A phenylalanine sits on a loop of the Clostridium PTS sugar transporter subunit IIA, next to a helical surface that mixes greasy side chains with polar and charged ones. This is the site addressed here by a minibinder of 73 residues. All structures and binding effects below are model predictions, not experimental findings.

The target sequence is: MNNNIGFLLLGHGSFASGVKSALDILKIENENLELVDFHYSNSINELDKKIDNALLRVSEYNYVIILCDLFGGTPFNRIMMSIIDNQERYNVLCGINLPIVIEALIKYKDFSTASELVNHLKGIFNNTLVDGIQ

The starting binder is: SEREELIRKLKKFIKLMTKNFKKFIPDMLERIANGEDADPGSGEPISRADRIRIAQYEGSIAELEAELAEVLS

Folding the sequences together gives this model.
Amino acid sequence: MNNNIGFLLLGHGSFASGVKSALDILKIENENLELVDFHYSNSINELDKKIDNALLRVSEYNYVIILCDLFGGTPFNRIMMSIIDNQERYNVLCGINLPIVIEALIKYKDFSTASELVNHLKGIFNNTLVDGIQ
Amino acid sequence: SEREELIRKLKKFIKLMTKNFKKFIPDMLERIANGEDADPGSGEPISRADRIRIAQYEGSIAELEAELAEVLS
């Protein structure tokens, strides 16, 4: 089977590249993960071009799961504009954290569809914020 | 044209976000109209998380409407 699910991670500042740097330290394979950082200096047009290029790099996957740092933020708005006419192929999760990205990258092969993986990730989300003392 | 397609996509996304916002807030609109500060189902105050989510919807819609207004001008 070719890679069935690809991932596109978008965020403000260095959120996306910061998550990738953490994945690399943790030795989590992430060849199917593409990134878009929205830096303060970027124009909306530059962000749109970054998004278009990232969408091309995930064009080989049957399904793409889009991961955004913040619901309703500019990166979210721009990616939604890009995929609005092709929503069957895409899923969008916002407000993600490092444990969710790790789980997605480790477990995606266990799921037949992106929707099943997304439901799994939503189901475990509350367990990813742990009181380290209690 | 590219302009016409952008207008169409903006209107489609604004409509989607507005629909989702109205779906999210019907209990909150009723509570605000009744002067209530708590979630009717749980009895808890309208949470900070809910207030943040309201602001996220409003901010996203406002940004898209501003872009639509600019393209239409």
């Amino acid at each position: 089977m070719n890679n069935n699910i690809g991932f596109l991670l978008l965020g403000h500042g260095s959120f996306a590249s910061g998550v990738k740097s953490a994945l690399d330290i943790l030795k989590i394979e992430n060849e199917n993960l593409e990134l878009v950082d929205f830096h303060y200096s970027n124009s909306i047009n530059e962000l749109d071009k970054k998004i278009d290029n990232a969408l091309l790099r995930v064009s080989e996957y049957n399904y793409v799961i889009i991961l955004c740092d913040l619901f309703g933020g500019t990166p979210f708005n721009r990616i939604m504009m890009s995929i609005i006419d092709n929503q069957e192929r895409y899923n969008v999760l916002c407000g993600i954290n490092l444990p969710i990205v790790i789980e997605a990258l480790i477990k995606y092969k266990d799921f037949s569809t992106a929707s099943e993986l997304v439901n799994h990730l939503k189901g475990i989300f509350n367990n990813t914020l742990v009181d380290g003392i209690q | 044209s590219e302009r016409e397609e952008l207008i169409r996509k903006l209107k489609k996304f604004i409509k989607l976000m507005t629909k989702n916002f109205k779906k999210f807030i019907p209990d909150m609109l009723e509570r605000i109209a009744n002067g209530e500060d708590a979630d009717p189902g749980s009895g808890e105050p309208i949470s900070r998380a809910d207030r943040i989510r309201i602001a996220q919807y409003e901010g996203s819609i406002a940004e898209l409407e501003a872009e639509l207004a600019e393209v239409l001008s």

That phenylalanine is the target's Phe71. The binder's first helix lies against the target's Phe76, Met80, Met81 and Ile84 and forms salt bridges to Asp85. Its second helix reaches Phe71 and Gly72, along with polar Thr74, Asn77 and Arg78. Each variant is built on the baseline, the best design so far, and its mutations carry forward only if it beats that baseline.

We begin with lysine in place of the binder's Arg8 and aspartate in place of Glu67. This variant is predicted to associate far less readily than the baseline. Arg8 normally forms a salt bridge with the target's Asp85, and Glu67 with its Arg78, but now the model cannot place the binder reliably. Both mutations keep the charge and shorten the side chain, so reach may matter, though neither can be blamed individually.

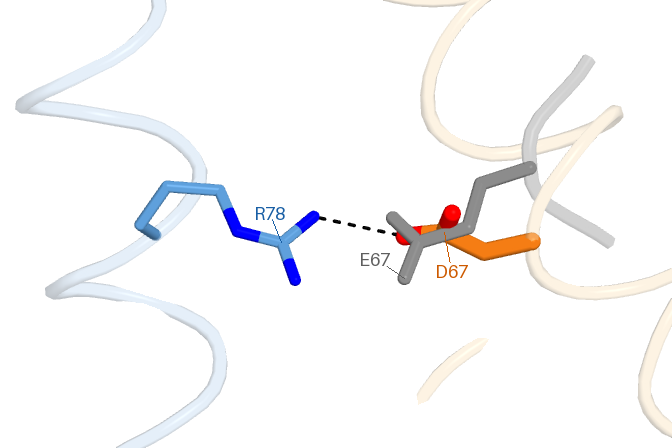
Aspartate in place of Glu67 near the target's Arg78, with the old side chain in gray, the new one in orange and target residues in blue. Dashes in these pictures mark polar contacts in a single prediction; some don't hold up in repeat predictions, and the text doesn't count them.

With phenylalanine in place of Lys9 and leucine in place of Tyr57, the predicted effect on binding is strongly unfavorable. In the baseline, Lys9 lies against the target's Met81 and Ile84, and Tyr57 against its Phe71. The variant has no trustworthy bound structure. Both helices are altered at once, leaving the cause open.

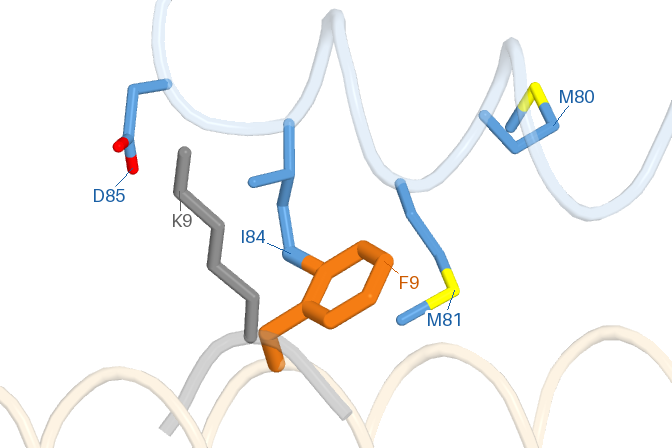
Phenylalanine in place of Lys9, with the target's Met80, Met81, Ile84 and Asp85.

Swapped into the baseline, valine in place of Arg8 and arginine in place of Glu63 impair predicted binding. Val8 loses the salt bridge to the target's Asp85. Arg63 gives up glutamate's hydrogen bonds to the target's Thr74 and Asn77 and bonds to the backbone of Gly72 instead. The binder's Glu5 no longer sits near the like-charged Asp85, but that relief and the new bond apparently do not cover the losses.

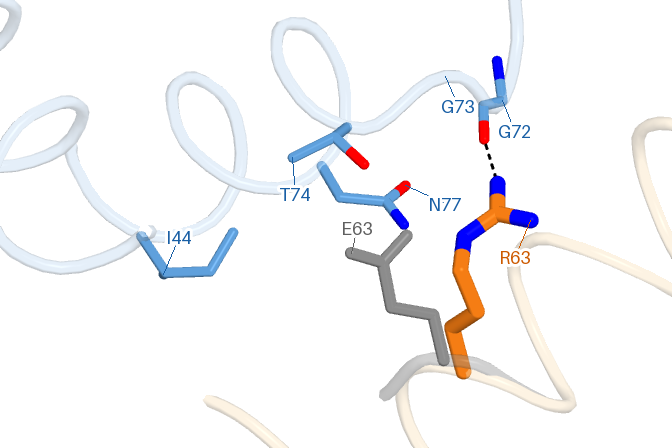
Arginine in place of Glu63, with the target's Ile44, Gly72, Gly73, Thr74 and Asn77.

Glutamine in place of Met17 leaves computed affinity about where it was. Methionine rests on the target's Phe71 and Phe76, while the more polar glutamine only grazes them, and the binder's Gln56 also leaves Phe71. Meanwhile, the binder's Ser60 adds hydrogen bonds to Gly72 and Asn77, and its Glu63 settles against Thr74. The changes may cancel out, and the baseline stands.

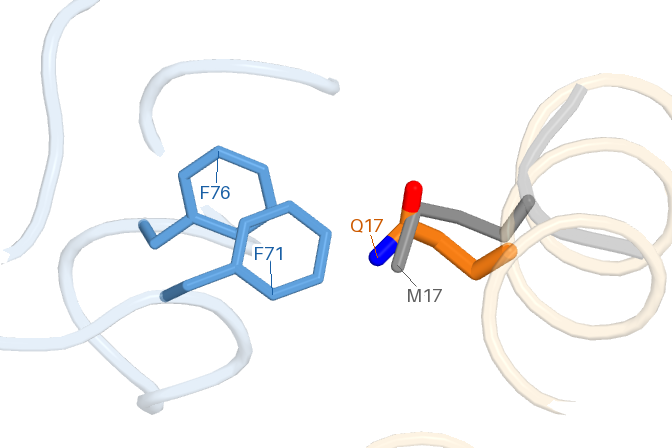
Glutamine in place of Met17, with the target's Phe71 and Phe76.

The variant with serine in place of Gly43 is predicted to associate more readily than the baseline. Neither residue has a lasting contact with the target from this binder loop. Elsewhere, the binder's Ser60 gains a backbone hydrogen bond to the target's Asn77, and its Leu64 reaches Met81. Serine allows fewer backbone conformations than glycine, so it may steady the loop and help seat the helices. Ser43 joins the baseline.

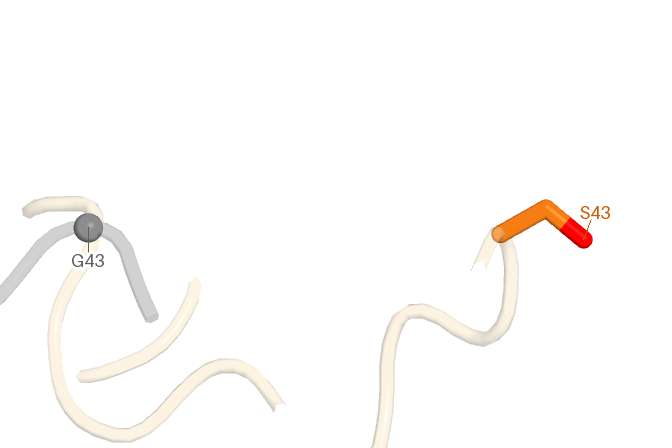
Serine in place of Gly43, with the old binder laid onto the new pose and no target residue close enough to draw.

For glycine in place of Lys12, the modelled effect is unfavorable. Lysine does double duty, laying its carbon chain on the target's Ile84 while its charged tip pairs with Asp85. Glycine keeps only a faint touch on Ile84. The binder's Lys9 and Leu64 also lose the target's Met81, and its Glu63 loses the hydrogen bond to Asn77. Glycine's tendency to loosen helices may add to the cost of the missing side chain.

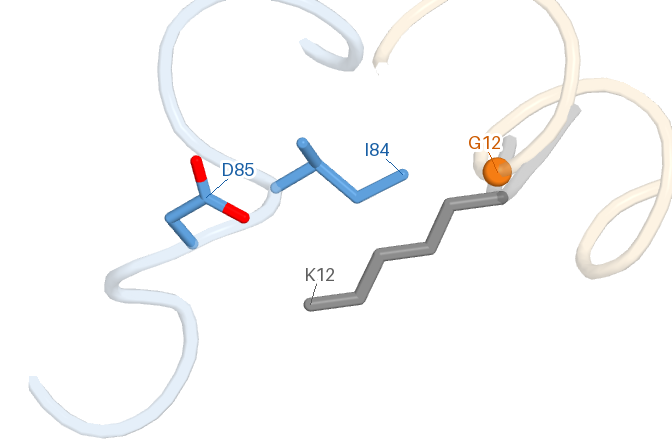
Glycine in place of Lys12, with the target's Ile84 and Asp85.

Putting valine in place of Leu10 sharply impairs predicted binding. Both side chains contact the target's Met81, so the visible differences lie elsewhere. The binder's Lys9 leaves Met81, while Leu64's contact and Ser60's backbone hydrogen bond with the target's Asn77 disappear. Gln56 does gain a hydrogen bond to the Phe71 backbone. Valine is shorter and less comfortable in a helix, and it may shift how the binder's helices sit together.

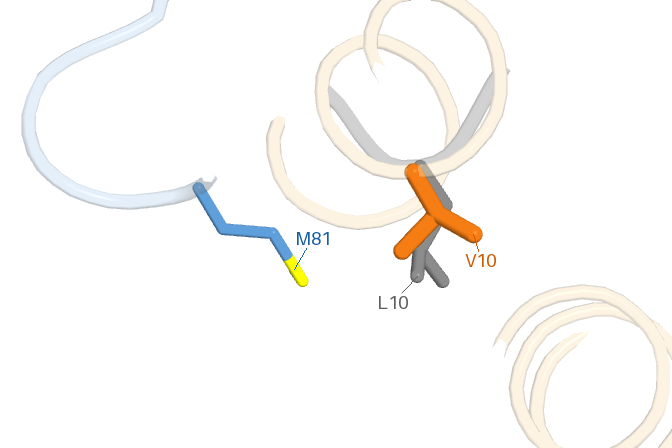
Valine in place of Leu10, with the target's Met81.

With leucine in place of Phe13, computed affinity falls far below the baseline. The phenylalanine ring spans the target's Phe76, Asn77, Met80, Met81 and Ile84, and the smaller leucine misses Phe76 and Ile84. Around the target's loop, the binder's Arg53 and Gln56 leave Phe71 as Asn20 arrives, and Met17 meets Gly72. Ser60 trades its backbone bond to Asn77 for a bond to Gly72. In this background, the smaller side chain seems to let the binder slip into a poorer fit.

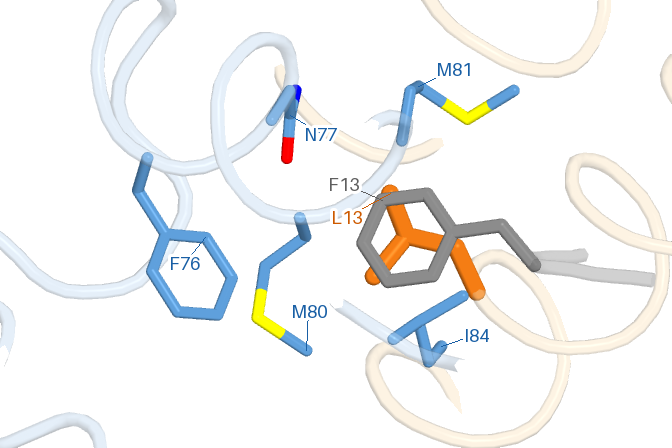
Leucine in place of Phe13, with the target's Phe76, Asn77, Met80, Met81 and Ile84.

A variant with lysine in place of Leu6 and glutamine in place of Met17 is expected to associate more readily than the baseline. Position 6 only brushes the target's Met81 with either residue, and Gln17 again loosens the contact with Phe71 and Phe76, so the contacts do not explain the gain. Glutamine alone was neutral before Ser43 arrived, which hints at a role for Lys6 without isolating it. Both mutations enter the baseline.

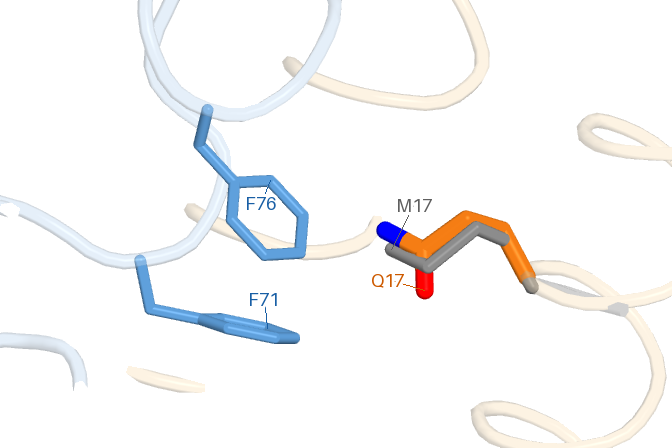
Glutamine in place of Met17, with the target's Phe71 and Phe76.

Phenylalanine in place of Lys9, now on its own, has a strongly unfavorable predicted effect. The ring keeps the target's Ile84 but loses Met81, even though the binder's Glu5 is no longer close to the like-charged Asp85. Lysine's flexible chain probably follows this surface better than a rigid ring, and its charge may suit the nearby acid. This mutation could also account for the earlier result with Leu57, whose own effect remains unknown.

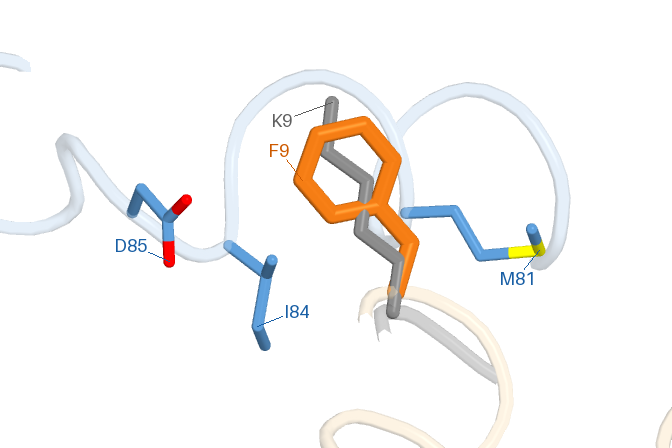
Phenylalanine in place of Lys9, with the target's Met81, Ile84 and Asp85.

Swapped into the current baseline, leucine in place of Phe13 does not appreciably alter predicted binding. This time leucine holds the target's Met80, Met81 and Ile84 and gives up Phe76 and Asn77, while the binder's Gln17 moves against Phe76. That neighbor may cover for the missing ring. The same mutation was very costly before Lys6 and Gln17, so its effect depends on context. With no gain, Phe13 stays.

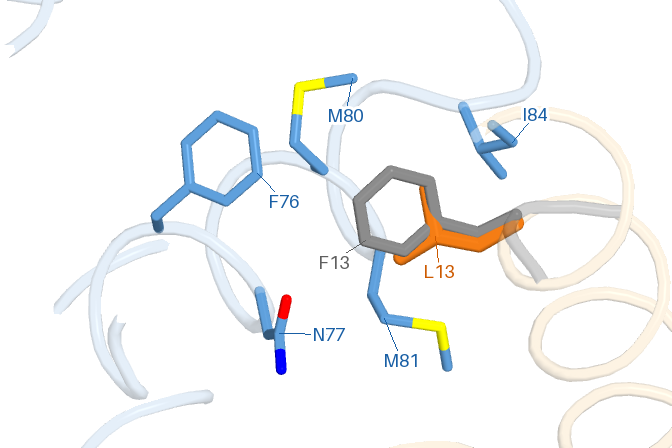
Leucine in place of Phe13, with the target's Phe76, Asn77, Met80, Met81 and Ile84.

With histidine in place of Ser60, modelled affinity is greatly diminished. Serine nestles against the target's Gly72 and hydrogen-bonds to Asn77 through both side chain and backbone. Histidine adds contacts with Phe71 and Phe76 and still bonds to Asn77, but the backbone bond is gone. The binder's Glu63 also loses the target's Thr74, and its Arg53 loses Phe71. The ring likely crowds a spot where the helix needs to approach closely.

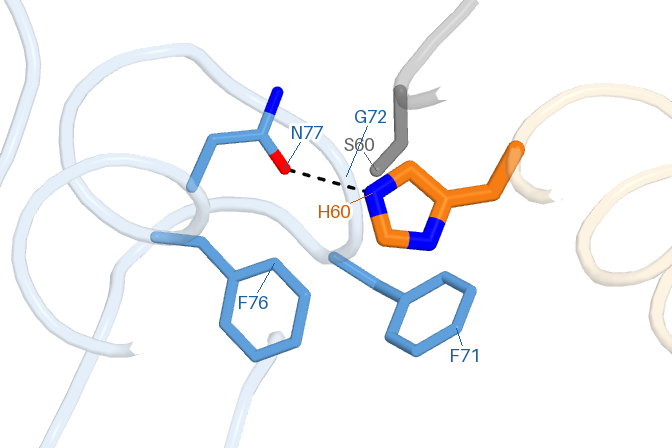
Histidine in place of Ser60, with the target's Phe71, Gly72, Phe76 and Asn77.

The variant with alanine in place of Lys12 and tyrosine in place of Ser60 is predicted to associate much less readily than the baseline. The model finds no dependable way to seat it. Alanine cannot supply lysine's salt bridge to the target's Asp85, and tyrosine puts a large ring where serine fitted beside Gly72 and Asn77. Both concerns echo earlier variants, but their shares cannot be separated.

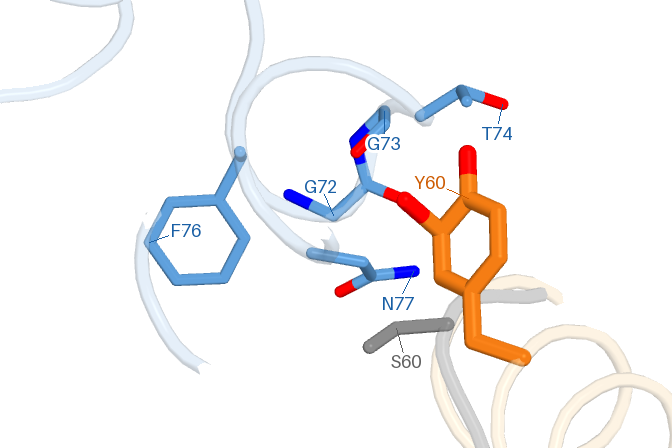
Tyrosine in place of Ser60, with the target's Gly72, Gly73, Thr74, Phe76 and Asn77.

Threonine in place of Glu5 has essentially no predicted effect. Glutamate sits near the target's Asp85, another negative charge, while threonine makes no lasting contact. The repulsion may be mild, perhaps because the binder's Arg8 and Lys12 are close by. Glu5 is kept.

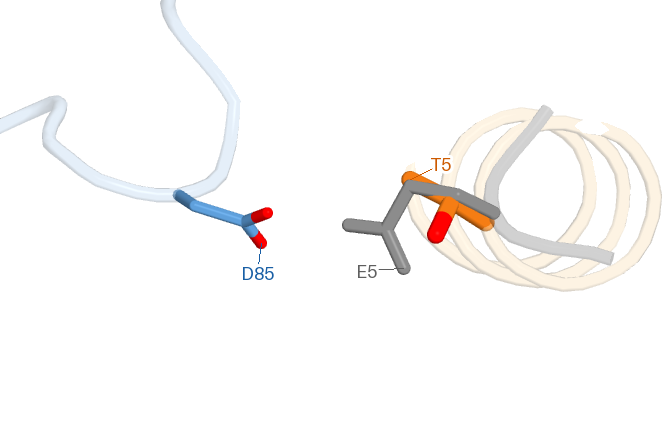
Threonine in place of Glu5, with the target's Asp85.

Introducing tyrosine in place of Gly41 leaves predicted binding much the same. Neither residue engages the target from this binder loop, and the ring seems to be tolerated without adding anything. The baseline is unchanged.

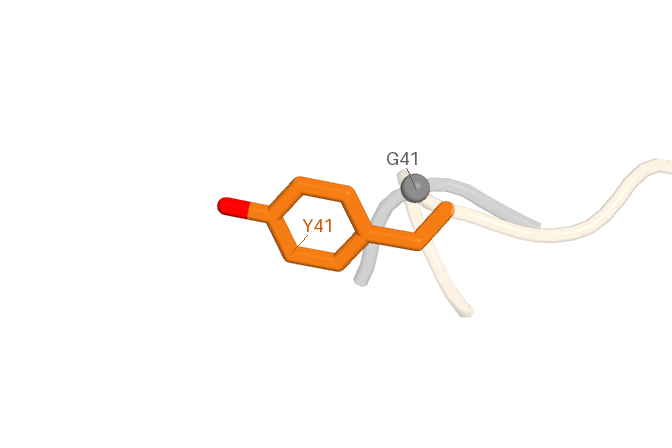
Tyrosine in place of Gly41, with no target residue close enough to draw.

With phenylalanine in place of both Leu10 and Arg53, computed affinity drops steeply. In the baseline, Leu10 meets the target's Met81 and Arg53 lies against its Phe71, but the variant's placement is too uncertain to read contacts from. Together with the valine result, this is consistent with position 10 needing leucine's particular shape, although Phe53 could equally be responsible.

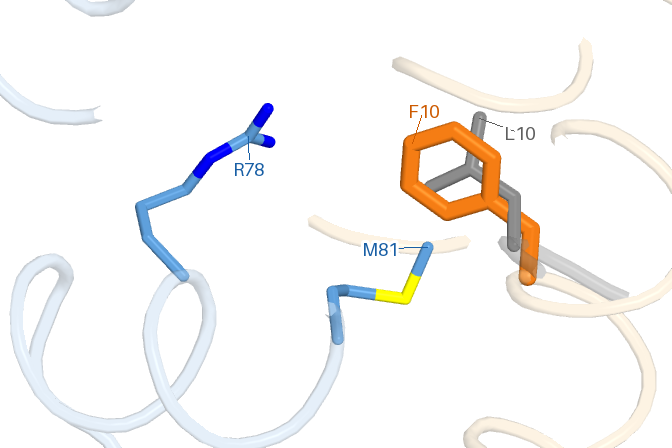
Phenylalanine in place of Leu10, with the target's Arg78 and Met81.

A variant with histidine in place of Leu16 and tyrosine in place of Gln17 is expected to associate far less readily than the baseline. Leu16 only skims the target's Met80, Ile84 and Gln87, whereas histidine rests on Ile84. Tyrosine firms up the contact with Phe71 and Phe76, and the binder's Gln56 and Ser60 gain hydrogen bonds to that loop's backbone. However, its Lys9 loses Met81 and Ile84, and its Phe13 loses Phe76. One or both new rings may be displacing more useful contacts.

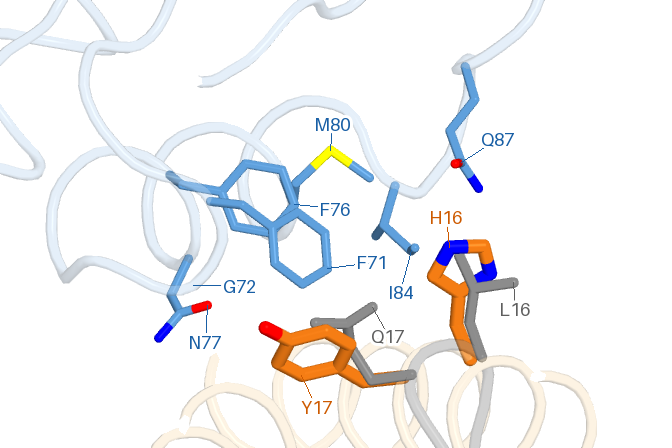
Tyrosine in place of Gln17 and histidine in place of Leu16, with the target's Phe71, Gly72, Phe76, Asn77, Met80, Ile84 and Gln87.

The best design overall carries Lys6, Gln17 and Ser43. It is predicted to bind far better than the starting binder, with a confidently modelled interface, although none of these residues makes a firm contact with the target.

Its sequence is: SEREEKIRKLKKFIKLQTKNFKKFIPDMLERIANGEDADPGSSEPISRADRIRIAQYEGSIAELEAELAEVLS

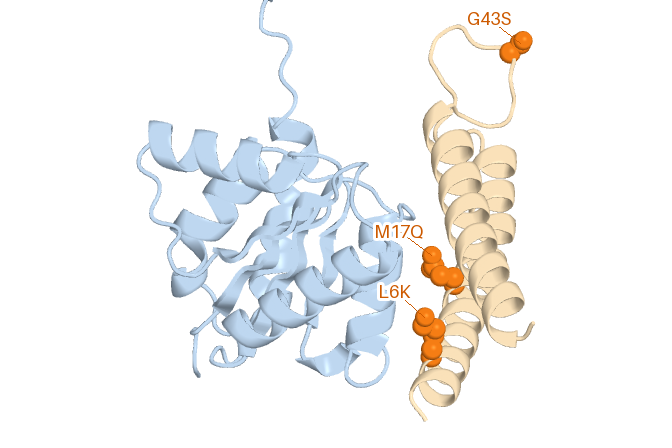
The final complex, with the target in pale blue, the binder in pale orange and side chains that differ from the start as orange spheres.

On the first helix, the predictions favor a hydrophobic residue at binder position 13 over the target's Met80, Met81 and Ile84. Phenylalanine works in both backgrounds compared, and leucine in only one. They also favor leucine at 10 against Met81, and long, flexible, positive side chains at 9 and 12, lying along Ile84 with Lys12 reaching Asp85.

On the second helix, they favor a small hydrogen-bonding residue at 60, beside the target's Gly72 and Asn77. The best design surrounds Phe71 with Arg53, Gln56 and Tyr57, and rests Leu64 on Asn77 and Met81. Arg8, Glu63 and Glu67 supply polar links to the target's Asp85, Thr74 and Asn77, and Arg78 respectively, and look worth keeping, though they were only changed in paired mutations.

The predictions argue against rings at binder positions 9 and 60, valine at 10 and glycine at 12, and against adding bulk simply to touch more surface. What this target seems to want is a close fit of both helices, which even a loop residue away from the interface can help provide.